The target was the FaeA-like protein from Haladaptatus: MVTGEPTIETKEIVAAIRDAPAPVVNTRYLADEFDTTIERMKNRLTELVEEGVLEHTEARNRGHLWWLSVETEMES

The starting antibody Fv, numbered sequentially along each chain, was: VH: QVQLVQSGAEVKKPGASVKVSCKASGYTFNSWYMHWVRQAPGQGLEWMGRINPAGGRTKYAPRLQDRVTMTRDTSTSTVYMELSSLRSEDTAVYYCARGFYGQLEYWGQGTTVTVSS VL: DVVMTQSPLSLPVTLGQPASISCKSSQSLVVIWGYQALNWFQQRPGQSPRRLIYEASKRASGVPDRFSGSGSGTDFTLKISRVEAEDVGVYYCMQNLQTPYTFGQGTRLEIK

Every structure and binding verdict here came from computation rather than experiment.

The first variant carried heavy-chain N52R, replacing an asparagine that hydrogen-bonded to the backbone of target E12. It was predicted to be strongly affinity-reducing. No reliable bound structure emerged, possibly because arginine was too long for this spot.

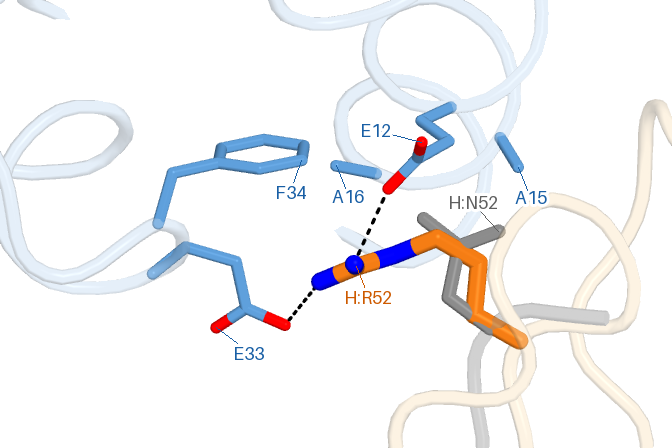
Heavy-chain N52R is shown near target E12, A15 and E33, with the old side chain gray, the new one orange and target residues blue. These views use one predicted model apiece and draw its polar contacts as dashes; only those that persist from model to model count as bonds in the text.

Heavy-chain T28S changed a threonine that rested against target S76 and hydrogen-bonded to its backbone. With it in place, the binder was predicted to match the starting design, so T28 stayed. Serine only grazed S76, suggesting that this contact mattered little.

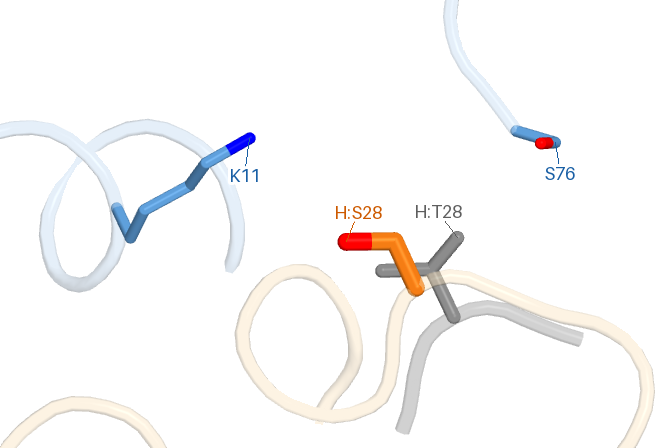
Heavy-chain T28S is shown with target K11 and S76.

Heavy-chain Y33K replaced a tyrosine that lay against target A15, A16, D19 and E33 and hydrogen-bonded to E33. The variant was expected to bind far less tightly. It could not be placed with confidence; lysine's charge probably could not substitute for a broad ring, even beside acidic residues.

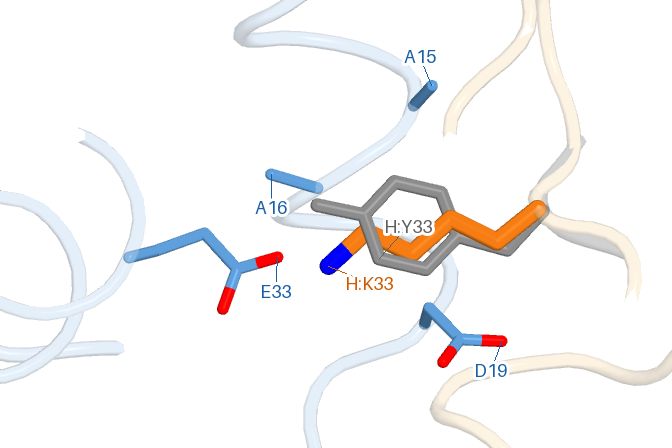
Heavy-chain Y33K is overlaid on the earlier pose beside target A15, A16, D19 and E33.

Light-chain W33F altered a CDR-L1 tryptophan that touched target V24. The prediction classed it as affinity-enhancing, and it became the best design so far. Phenylalanine reached target R62 and L65 as well as V24, and light-chain I32 gained contact with R62. The smaller ring seemed to fit this patch better.

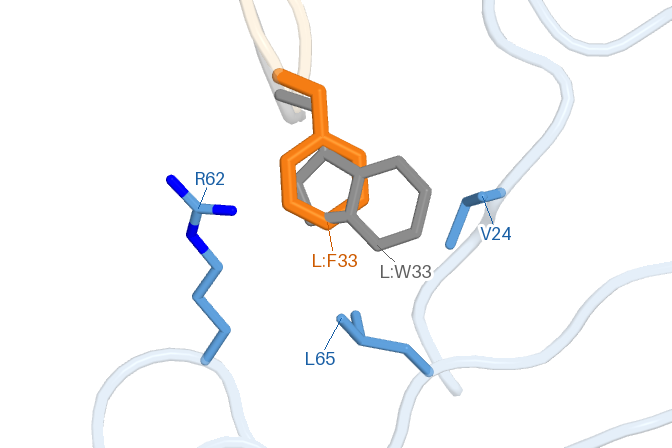
Light-chain W33F is shown with target V24, R62 and L65.

Heavy-chain S31E replaced a CDR-H1 serine that hydrogen-bonded to target R18. In modelled binding, it roughly equalled the best design so far and was not kept. Glutamate formed a salt bridge with R18 and touched target V14, but repulsion from nearby target E75 may have cancelled the benefit.

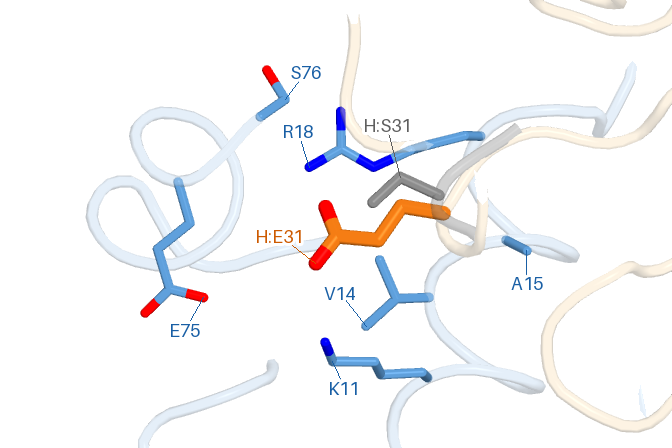
Heavy-chain S31E is shown among target V14, R18 and E75.

Heavy-chain S31D and G102R came together, changing that same serine and a CDR-H3 glycine whose backbone hydrogen-bonded to target D19. The binder was predicted to hold the target much less tightly, and its position became uncertain. Arginine may have crowded the loop away from D19, although neither swap was tested alone.

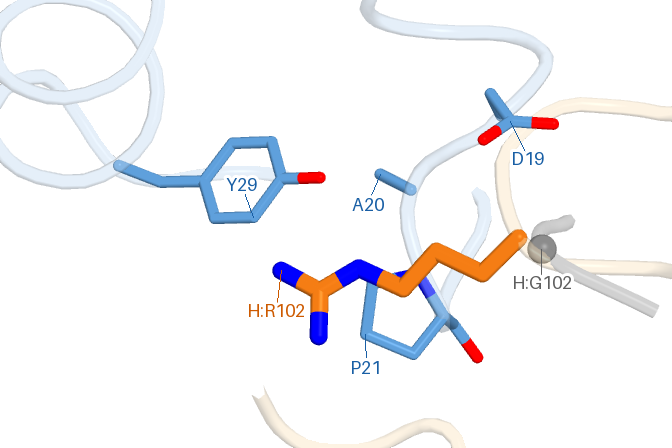
Heavy-chain G102R is overlaid on the earlier pose near target D19, A20, P21 and Y29.

Another variant paired heavy-chain A54S with light-chain I32L. The alanine had touched target K11 and E12, and the isoleucine target V24, R62 and L65. The pair was computed to be affinity-reducing. Serine kept alanine's contacts and added a hydrogen bond to the E12 backbone, while leucine touched target V24 and V25 but lost R62 and L65. The lost packing may have outweighed the new bond.

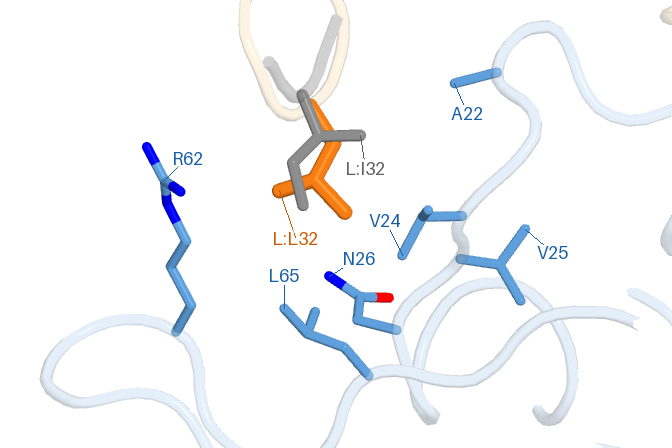
Light-chain I32L is shown with target V24, V25, R62 and L65.

Heavy-chain W32Y exchanged a CDR-H1 tryptophan that leaned on target R18. With it, the binder was predicted to outbind the best design so far, and the swap was carried forward. Tyrosine still lay against R18, and the heavy-chain F100 backbone gained a hydrogen bond to target D19. A slimmer ring may have let CDR-H3 settle closer.

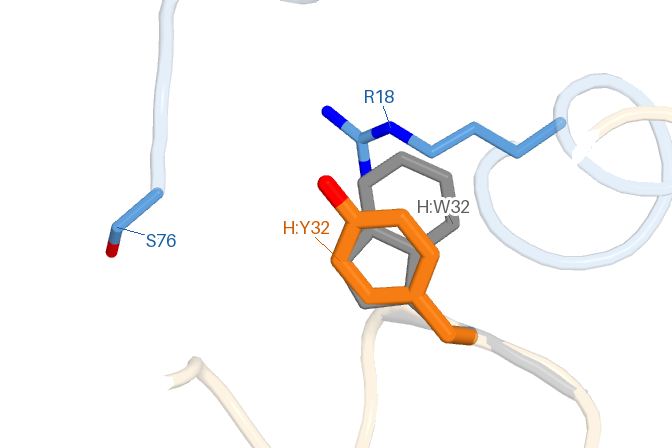
Heavy-chain W32Y is shown beside target R18 and S76.

Heavy-chain G99R added a side chain where glycine had only brushed target D19. The variant was expected to bind about as tightly and was set aside. Arginine made a salt bridge with D19 and some packing appeared elsewhere, but heavy-chain F100 and G102 each lost a backbone hydrogen bond to D19, apparently an even trade.

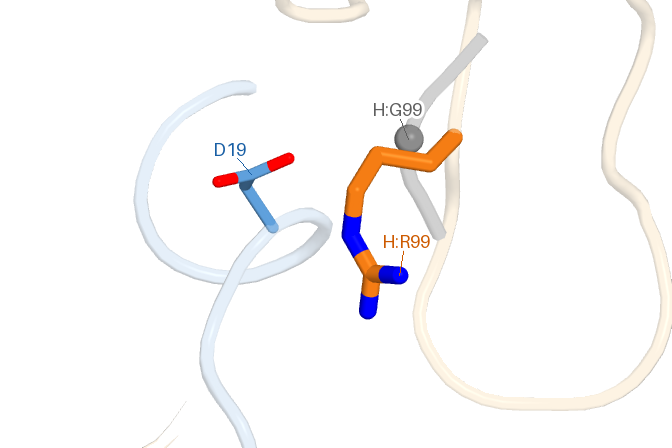
Heavy-chain G99R is shown with target D19.

Heavy-chain S31N and Y101R were made together. By then the serine only skimmed target A15, R18 and S76, while the tyrosine covered target A20, A22 and P23 and shared a backbone hydrogen bond with R18. The pair was predicted to be affinity-enhancing, and both swaps were kept. N31 packed against R18, bonded to it through its own backbone, and hydrogen-bonded to the backbone of target E75. R101 retained the R18 bond and lay on target P21 and P23, and heavy-chain T28 gained a backbone bond to S76. Better seating of CDR-H1 was a plausible cause, but neither swap could be credited alone.

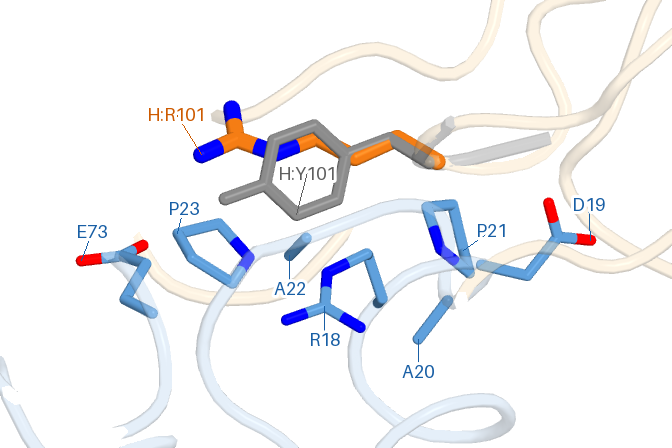
Heavy-chain Y101R is shown along target R18 through P23.

Heavy-chain Y32S and R101F replaced the ring on target R18 and the arginine on target P21 and P23. In predicted binding, this variant fell short of the best design so far. Phenylalanine spread across target A20 through P23, but serine made no lasting contact, and heavy-chain T28, N31 and F100 lost backbone hydrogen bonds. The added packing probably could not repay the loss of the tyrosine.

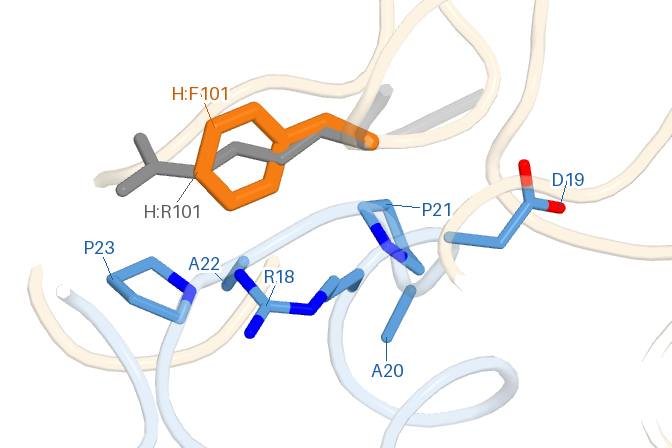
Heavy-chain R101F is shown along target R18 through P23.

Heavy-chain G99L changed the glycine at the edge of target D19. The binder was predicted to bind less tightly. Leucine scarcely reached D19, and despite some new contacts elsewhere, heavy-chain T28 and N31 lost backbone bonds and heavy-chain K59 lost its salt bridge. Bulk here seemed to disturb the interface, and leucine lacked arginine's compensating charge.

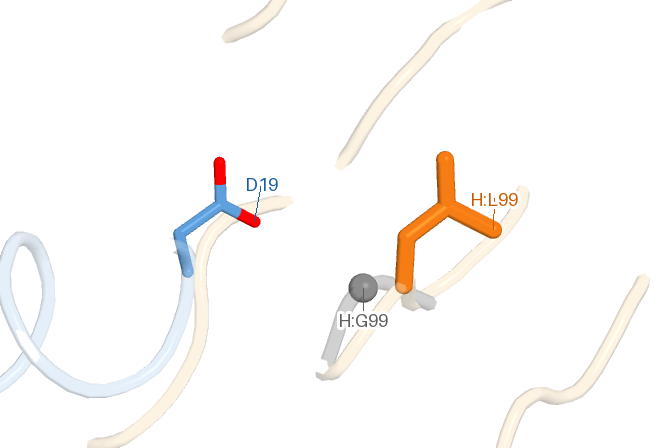
Heavy-chain G99L is shown beside target D19.

Heavy-chain Y32E put an acid in place of the ring lying on target R18. Its computed classification was affinity-reducing. Glutamate found no stable partner, and heavy-chain N31 and F100 also lost interactions with R18. This position apparently needed a flat surface against the arginine more than an opposite charge.

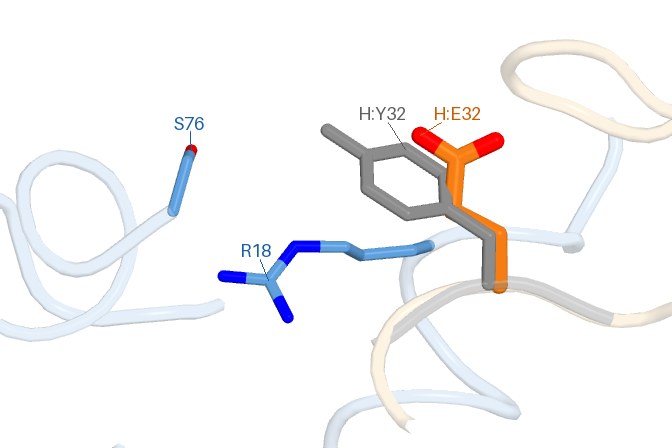
Heavy-chain Y32E is shown with target R18 and S76.

Heavy-chain R50K changed a CDR-H2 arginine that was salt-bridged to target E33. The variant was predicted to bind on a par with the best design so far, and R50 stayed. Lysine kept the bridge, while heavy-chain K59 moved its own from E33 to target D35. Either positive side chain seemed adequate.

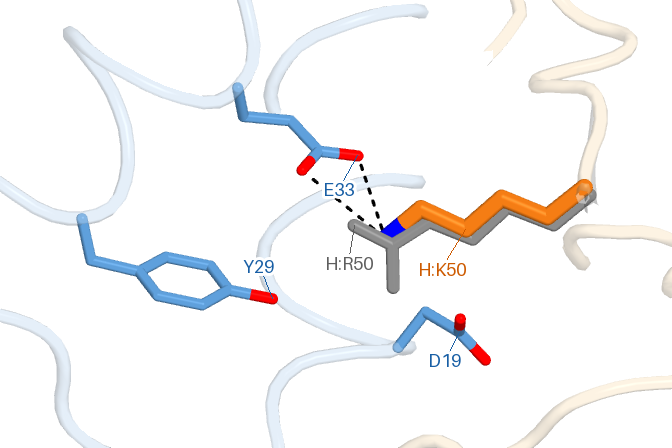
Heavy-chain R50K is shown with target D19, Y29 and E33.

Heavy-chain N52Y replaced the asparagine bonded to the backbone of target E12. With it, modelled binding was far weaker. Tyrosine touched target K11, E12 and A15 and bonded to the K11 backbone, but heavy-chain Y33 lost its packing on target E33, as did heavy-chain A54 on K11. Like arginine, it was probably too large to fit without displacing its neighbors.

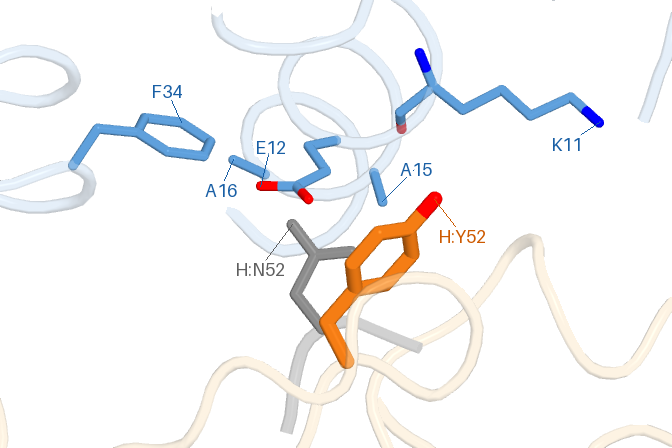
Heavy-chain N52Y is shown among target K11, E12 and A15.

Heavy-chain K59F exchanged a lysine that formed a salt bridge with target E33. It was predicted to be affinity-neutral and was not adopted. Phenylalanine did not consistently reach the target, and heavy-chain R57 lost its bridge to target D35, suggesting that both charge pairs were dispensable.

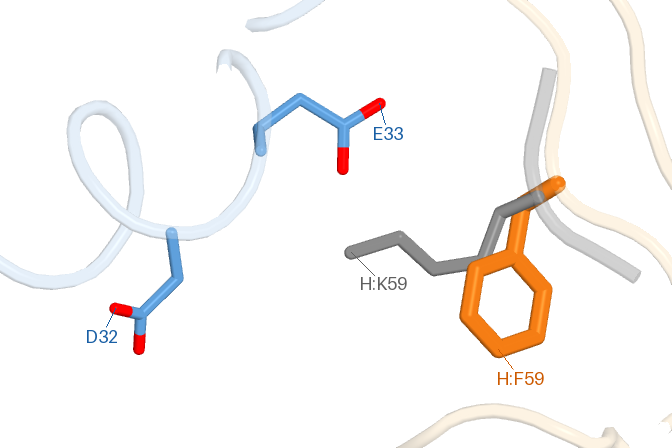
Heavy-chain K59F is shown near target D32 and E33.

Heavy-chain R101L and G102N changed the arginine over target P21 and P23 and the glycine bonded to target D19. The binder was predicted to underperform the best design so far by a wide margin. Leucine kept P23 and the backbone bond to target R18, while asparagine engaged P21 and the position's D19 bonds disappeared. Both variants that replaced G102 fared very poorly, which pointed to a need for glycine, though each carried a second swap.

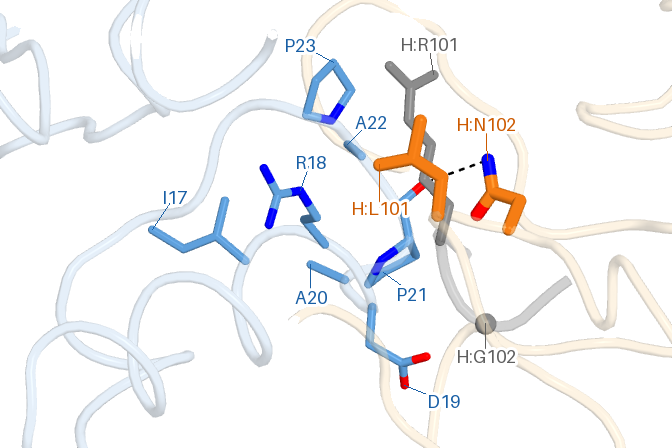
Heavy-chain R101L and G102N are shown along target I17 through P23.

The best design overall combined light-chain W33F with heavy-chain S31N, W32Y and Y101R. It had a confidently modelled interface and was predicted to bind far better than the start.

Its sequence was: VH: QVQLVQSGAEVKKPGASVKVSCKASGYTFNNYYMHWVRQAPGQGLEWMGRINPAGGRTKYAPRLQDRVTMTRDTSTSTVYMELSSLRSEDTAVYYCARGFRGQLEYWGQGTTVTVSS VL: DVVMTQSPLSLPVTLGQPASISCKSSQSLVVIFGYQALNWFQQRPGQSPRRLIYEASKRASGVPDRFSGSGSGTDFTLKISRVEAEDVGVYYCMQNLQTPYTFGQGTRLEIK

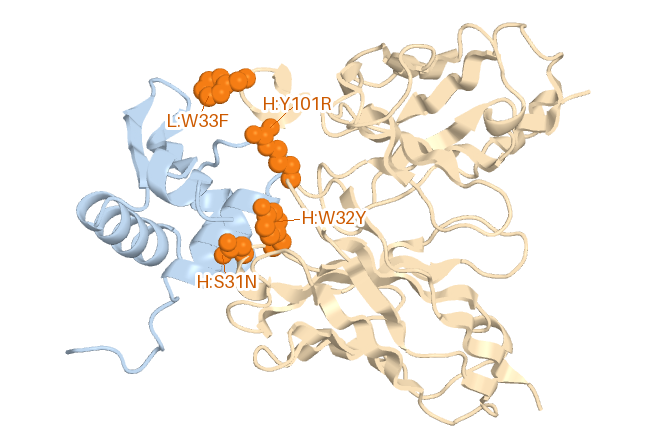
The final complex is shown with the target pale blue, the binder pale orange and the changed side chains as orange spheres.

The predictions favored a binder centered on target R18 and D19, held by the backbone of heavy-chain residues 100 to 102. That meant keeping glycine at 102 and preferably at 99, where arginine gained nothing and leucine hurt. Heavy-chain 32 and 33 did best as tyrosines, one on R18 and the other across target A15, A16, D19 and E33, and heavy-chain N31 and R101 were favored as a pair. Heavy-chain 52 suited a compact asparagine against the backbone of target E12, while heavy-chain 50 accepted arginine or lysine opposite E33. Light-chain I32 and F33 gave the preferred nonpolar cover for target V24, R62 and L65.

The predictions argued against bulk at heavy-chain 52 or 102 and against trading the rings at heavy-chain 32 and 33 for charges. Added salt bridges brought no clear gain, so close packing and intact backbone hydrogen bonds appeared to be the better priorities.